Researcher: The starting design is an 80-residue minibinder against a nucleotidyltransferase from Thermoplasmata archaeon HGW-Thermoplasmata-1.

Target: MDTHALIKIKEFKKELEDANVDPDRVVFFGSRTTDNYRDDSDIDLLVVSKKFRGVNVLKRGVMLYKHWNLDYPVDFICLTPEEFNERKNRFSIVSEALVAGVVV

Starting binder: GLEILREVVKELAEKEGSEVYRRLLKGRDRYVKEGAKNPVEVLLRIADETAREYPNENDPEVIEYFRALQRIMFEVKKRQ

The two are predicted to dock like this:
Amino acid sequence: MDTHALIKIKEFKKELEDANVDPDRVVFFGSRTTDNYRDDSDIDLLVVSKKFRGVNVLKRGVMLYKHWNLDYPVDFICLTPEEFNERKNRFSIVSEALVAGVVV
Amino acid sequence: GLEILREVVKELAEKEGSEVYRRLLKGRDRYVKEGAKNPVEVLLRIADETAREYPNENDPEVIEYFRALQRIMFEVKKRQ
Repeated sequence: MDTHALIKIKEFKKELEDANVDPDRVVFFGSRTTDNYRDDSDIDLLVVSKKFRGVNVLKRGVMLYKHWNLDYPVDFICLTPEEFNERKNRFSIVSEALVAGVVV
Repeated sequence: GLEILREVVKELAEKEGSEVYRRLLKGRDRYVKEGAKNPVEVLLRIADETAREYPNENDPEVIEYFRALQRIMFEVKKRQ
């Protein structure tokens, strides 16, 4: 696992809290949570927030990225609590992230 | 950063050979002409336009735009 990335992701979560993005959950998943990742691998993050209600999926990513100050490329999955609850109970990227990922 | 945004999108369009980045470049130029003040504002306007054009979030076009926007934002911040 890339423990340096995890430290930076915890800092990012705090910045989201301070900016009133109000993240219910941040899940770090994908290759950087394994022993087999490249130096140029993306960070994969699932972010759940009620603040995404009524916001189209493309804008959600832009809302998060303005707070991203790390030198890693990141791939966000941005869900409302309702969307998260629906998807976690079936085979999906969300259920896979919960099984293999790290809750931040 | 509006000029850095333009450089990033243009380079990605050339490097990737992707129609999405070419359309993003045209959109950036249009929204700057219309008065957008910074890269985030430009990208938010493009996001709204794309979501109206492709209302199904599972549309391959939406998925491709989502990935492109995230890559653009990373490259812009890296250069600023």

How does it sit?

Modeller: Its third and fourth helices lie against the target helix bearing Leu58, Lys59, Val62 and Tyr65. Binder Asp48 pairs with target Lys59, and binder Gln70 reaches the strand backbone at target Phe76. All structures and outcomes here are computed, not measured. Each variant is compared with the reference, the best design so far.

Researcher: Binder Leu44, in the third helix, rests on target Lys59 and Val62. Is predicted binding worse after L44I?

Modeller: No, about the same, so the reference stays. Isoleucine touches both residues, suggesting that a similar hydrocarbon serves equally well.

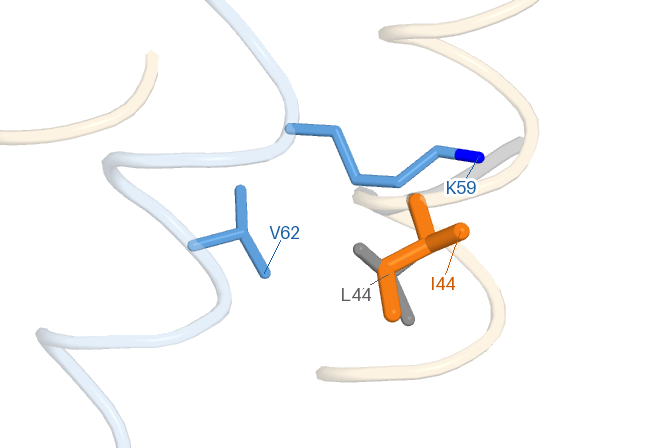
L44I beside target Lys59 and Val62, with the old side chain gray, the new orange and target residues blue. Dashes in these pictures mark polar contacts in a single prediction; the discussion ignores those that don't recur across predictions.

Researcher: Ala47 and Leu69 touch target Leu58, Asp48 pairs with target Lys59, and Gln70 bonds to target Phe76. How do A47Q, D48E, L69R and Q70E affect binding?

Modeller: Predicted strength decreases, and no reliable pose emerges. Polar groups crowding a hydrophobic leucine may be responsible, but no swap is isolated.

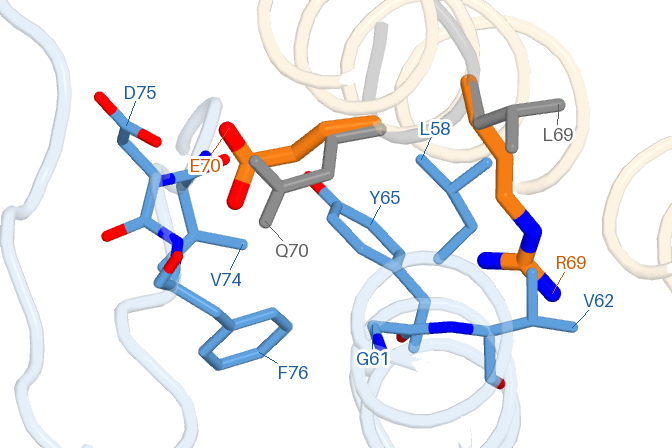
Q70E and L69R overlaid near target Leu58, Val62 and Phe76.

Researcher: Gln70, in the fourth helix, also leans on target Tyr65. True or false: Q70N alone costs binding.

Modeller: True, the model loses binding. Asparagine only grazes the site and drops the hydrogen bond to target Phe76, probably because it is one carbon shorter.

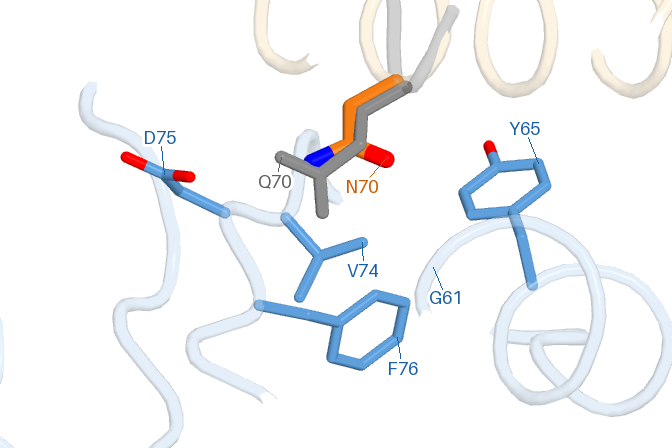
Q70N near target Tyr65, Asp75 and Phe76.

Researcher: Val40 meets target Lys66, Ala47 and Phe66 meet target Leu58, and Glu57, in a loop, pairs with target Arg87. Do V40Y, A47V, E57W and F66W tighten or loosen the modelled complex?

Modeller: They loosen it greatly, leaving the pose uncertain. Every swap adds bulk, so crowding is plausible.

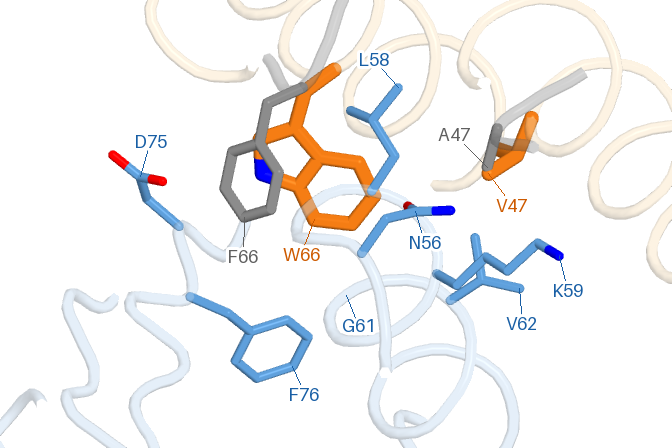
F66W and A47V near target Leu58, Lys59 and Phe76.

Researcher: Leu44 and Ala47 both touch target Lys59. Is the binder worse with L44N and A47V?

Modeller: Yes, predicted binding is far worse, with no dependable pose. Asparagine may suit the nonpolar patch poorly, or valine may overfill alanine's space.

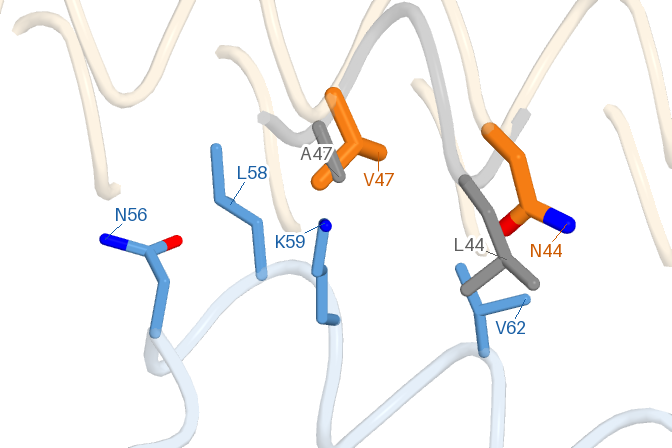
A47V and L44N near target Leu58, Lys59 and Val62.

Researcher: Glu57 pairs with target Arg87, Leu69 covers target Leu58, and Met73 and Lys77 flank target Tyr65. What is the impact of E57Q, L69E, M73Q and K77E?

Modeller: Computed binding falls sharply, and the binder cannot be placed confidently. Losing an ion pair and two hydrophobic side chains could both contribute.

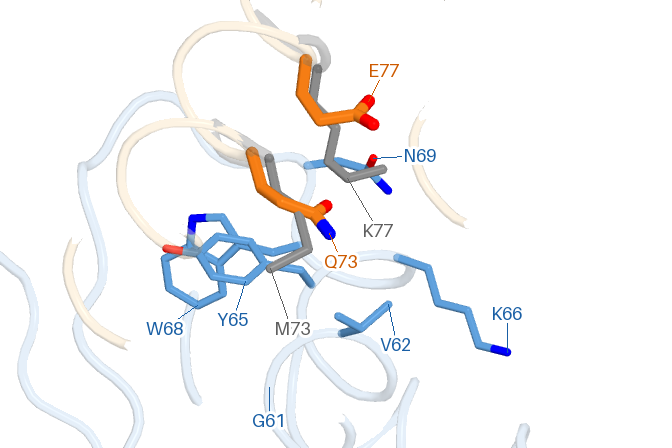
K77E and M73Q near target Tyr65, Lys66 and Trp68.

Researcher: Ala47 and Val62 contact target Leu58, Phe74 lies along target Asp71 to Pro73, and Lys77 bonds to target Lys66's backbone. True or false: A47L, V62L, F74M and K77E cost binding.

Modeller: False; predicted binding is retained, though in a different pose. Met74 now meets target Val62, Tyr65 and Phe76, perhaps compensating as Leu47 and Leu62 lose most of their contact. The reference is unchanged.

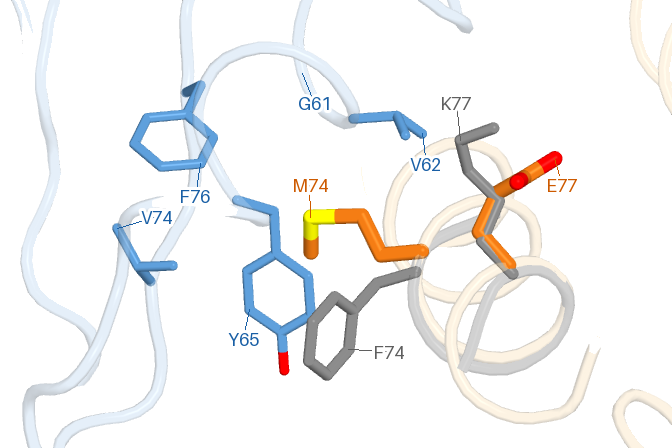
F74M and K77E overlaid near target Val62, Tyr65 and Phe76.

Researcher: Gly27 and Tyr31, in the second helix, make no lasting target contact. Do G27L and Y31F tighten or loosen the complex?

Modeller: They tighten it in the model, and this becomes the reference. Neither new residue engages the target, so contacts don't explain it. Leucine favors helices more than glycine does and might steady the fold.

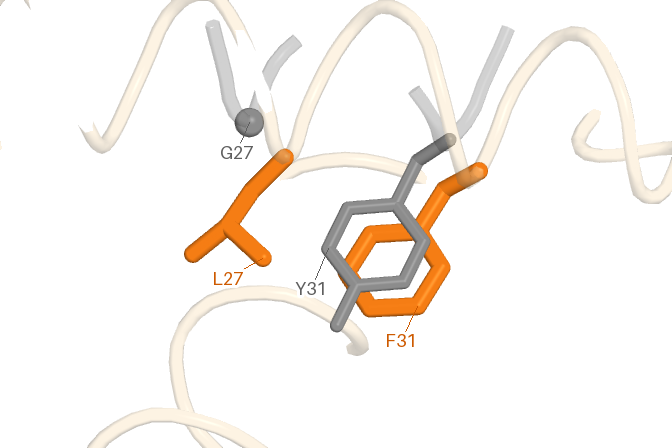
G27L and Y31F, with no target residue close enough to draw.

Researcher: Here Glu57 sits near the like-charged target Glu83, while Lys77 touches target Tyr65 and bonds to target Trp68's backbone. Is binding worse after E57Y and K77E?

Modeller: Yes, much worse in the prediction, with no trustworthy pose. Any relief of repulsion seems outweighed, perhaps because glutamate cannot donate lysine's hydrogen bond.

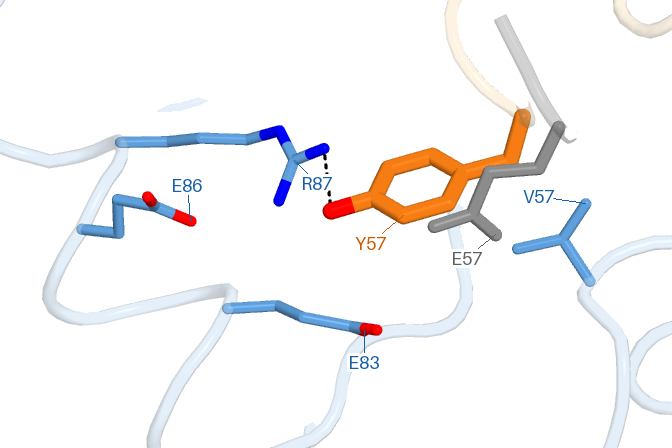
E57Y near target Val57, Glu83 and Arg87.

Researcher: Binder Val62 and Tyr65 press on target Leu58, while Lys33 and Glu53 lack steady target contacts. What do K33A, E53K, V62T and Y65Q do?

Modeller: Expected binding drops steeply. The pose shifts, Gln65 loses contact and Thr62 only brushes target Leu58, which probably prefers less polar neighbors.

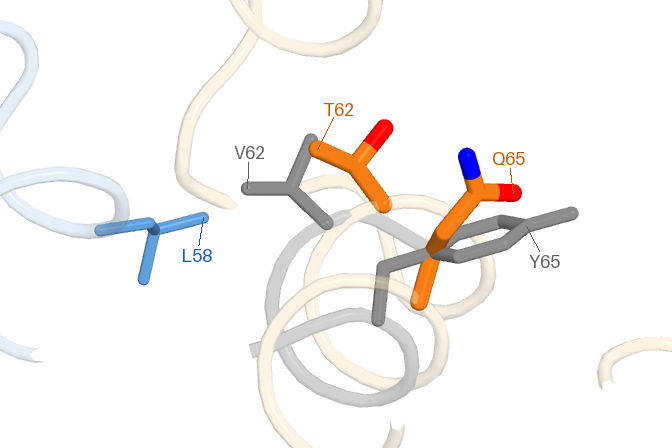
V62T and Y65Q overlaid near target Leu58.

Researcher: Binder Val62 touches target Leu58, and Phe66 spans target Val57, Leu58, Gly61 and Phe76. True or false: V62A with F66Y costs binding.

Modeller: True, predicted binding is lost. Tyr66 gains a hydrogen bond to target Phe76's backbone, but Ala62 scarcely reaches target Leu58. Thinner packing may outweigh the new bond.

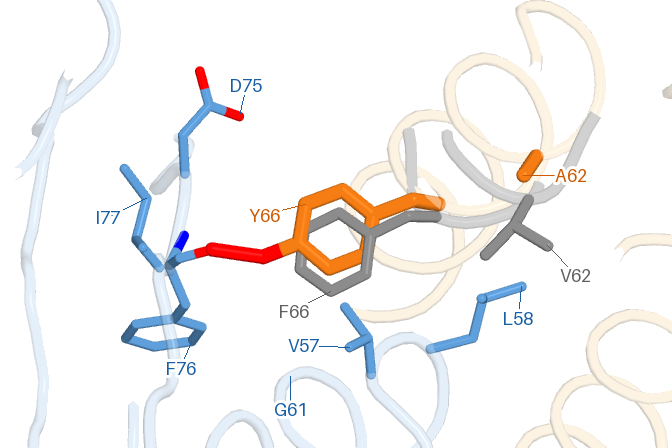
F66Y and V62A near target Leu58, Asp75 and Phe76.

Researcher: Lys10, in the first helix, has no steady target contact, and binder Tyr65 rests on target Leu58. Do K10A and Y65F tighten or loosen things?

Modeller: The modelled complex loosens greatly. The pose shifts, Phe65 disengages and the third helix loses contacts. The earlier variant containing Y65Q shifted similarly, hinting that tyrosine helps position the binder, though neither swap came alone.

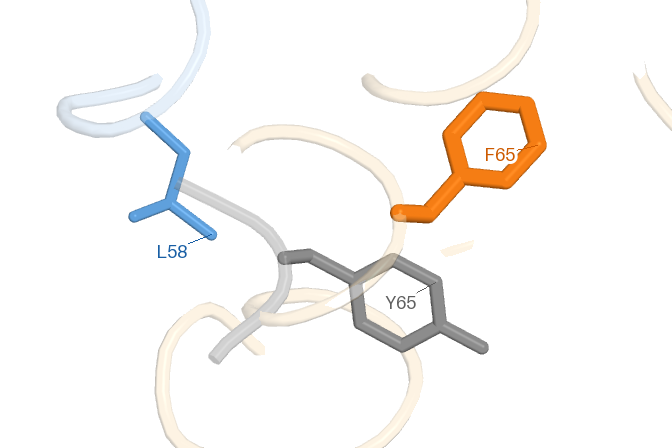
Y65F near target Leu58.

Researcher: Phe66 lies between target Leu58 and Phe76. Is the binder worse after F66K?

Modeller: No, it is predicted to bind better and becomes the reference. Lysine still touches target Leu58, forms a salt bridge with target Asp75 and hydrogen-bonds to target Phe76's backbone. A carbon chain with a charged tip apparently suits this border between nonpolar patch and polar strand.

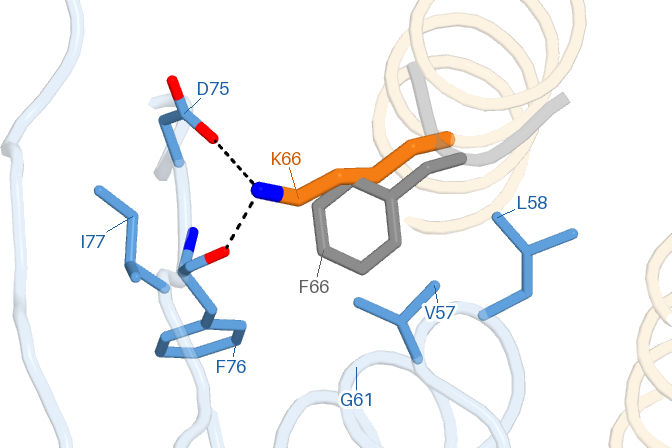
F66K near target Leu58, Asp75 and Phe76.

Researcher: Leu43 and Leu44 cover target Val62, Gln70 bonds to target Phe76, and Phe74 lines target Asp71 to Pro73. What is the impact of L43A, L44F, Q70P and F74N?

Modeller: Computed strength decreases. Phe44 adds contact with target Met63, but Asn74 hardly touches the target and binder Lys66 loses both polar links. Proline may distort the fourth helix.

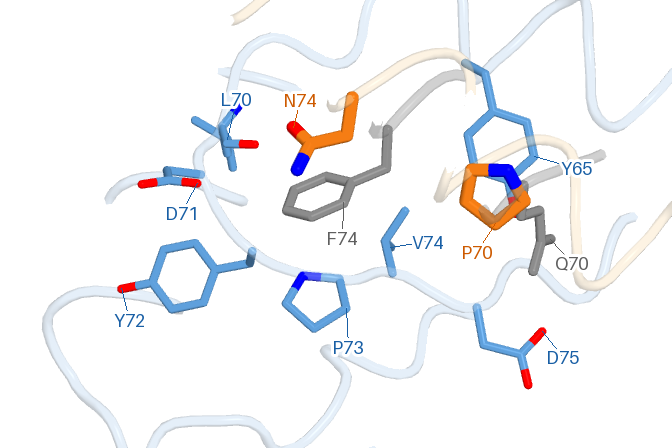
F74N and Q70P near target Tyr65, Leu70 and Pro73.

Researcher: Leu44 and Met73 touch target Val62, Leu69 touches target Leu58, and Glu57 pairs with target Arg87. True or false: L44F, E57Q, L69R and M73R cost binding.

Modeller: True, the predicted loss is large and the pose unresolved. Two arginines on a hydrophobic patch bordered by lysines are likely suspects.

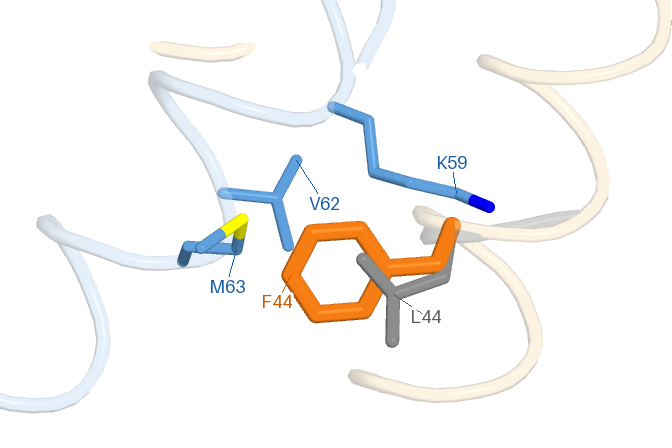
L44F overlaid near target Lys59, Val62 and Met63.

Researcher: Leu43 meets target Val62, Ala47 meets target Leu58, Asp48 bonds to target Asn56 and Lys59, and Phe74 meets target Pro73. Do L43V, A47H, D48L and F74A tighten or loosen the complex?

Modeller: They loosen it greatly in the model, and no convincing pose remains. Leucine cannot make aspartate's polar bonds, and histidine may crowd the interface.

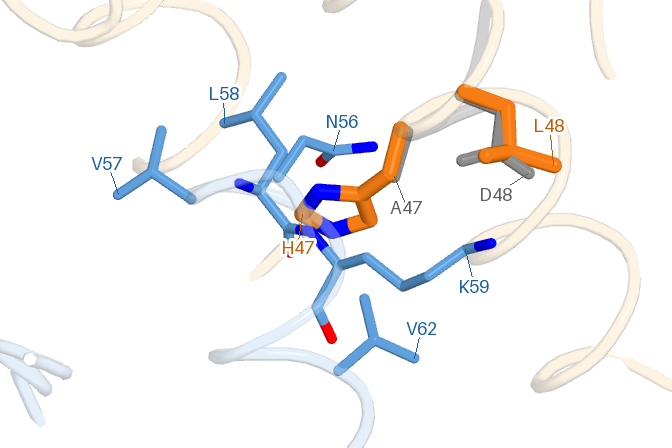
A47H and D48L overlaid near target Asn56, Leu58 and Lys59.

Researcher: Glu7 has no steady target contact, Val40 grazes target Val62, Leu44 rests on target Lys59 and Val62, and Leu69 on target Leu58. Is binding worse with E7R, V40I, L44M and L69F?

Modeller: No, predicted binding improves, making this the reference. Ile40, Met44 and Phe69 all contact target Val62, with Ile40 also reaching target Lys66 and Met44 target Met63. Arg7 stays clear. Fuller hydrophobic packing probably helps, though no single swap can take the credit.

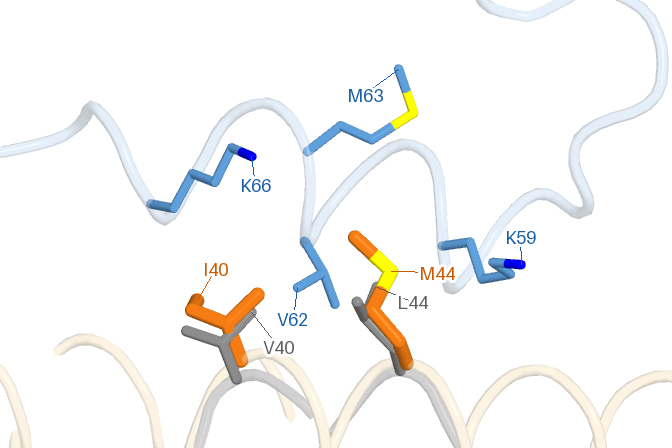
L44M and V40I near target Lys59, Val62, Met63 and Lys66.

Researcher: Which design is best overall?

Modeller: That one, carrying E7R, G27L, Y31F, V40I, L44M, F66K and L69F. It is predicted to bind far better than the start, with a confidently modelled interface.

Final binder: GLEILRRVVKELAEKEGSEVYRRLLKLRDRFVKEGAKNPIEVLMRIADETAREYPNENDPEVIEYKRAFQRIMFEVKKRQ

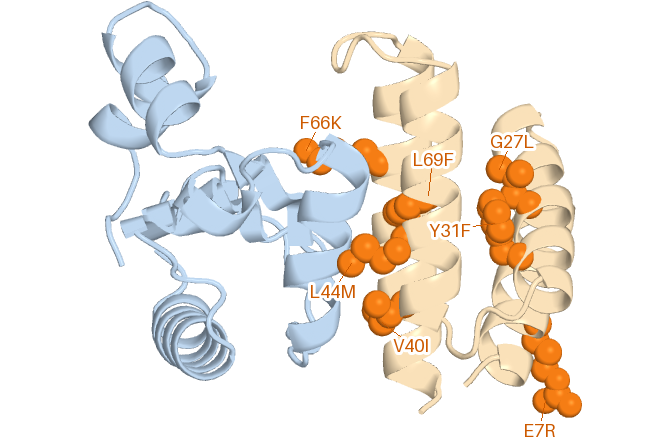
The final complex, target pale blue and binder pale orange, with changed side chains as orange spheres.

Researcher: What does this target want from a binder?

Modeller: The predictions favor nonpolar cover for target Val62 from binder Ile40, Leu43, Met44 and Phe69, and for target Leu58 from a small Ala47 alongside binder Val62 and Tyr65. Binder Met73 covers target Tyr65, and Phe74 lines the loop beyond it.

Around that core, they favor acidic Asp48 and Glu57 facing target Lys59 and Arg87, and Lys77 bonding to the target backbone. The clearest evidence, from single swaps, supports lysine at binder position 66, reaching target Asp75, and glutamine over asparagine at 70.

They disfavor charged or polar replacements in the hydrophobic core, extra bulk at 47, loss of binder Tyr65 and proline within the fourth helix, although those cautions rest on combined swaps.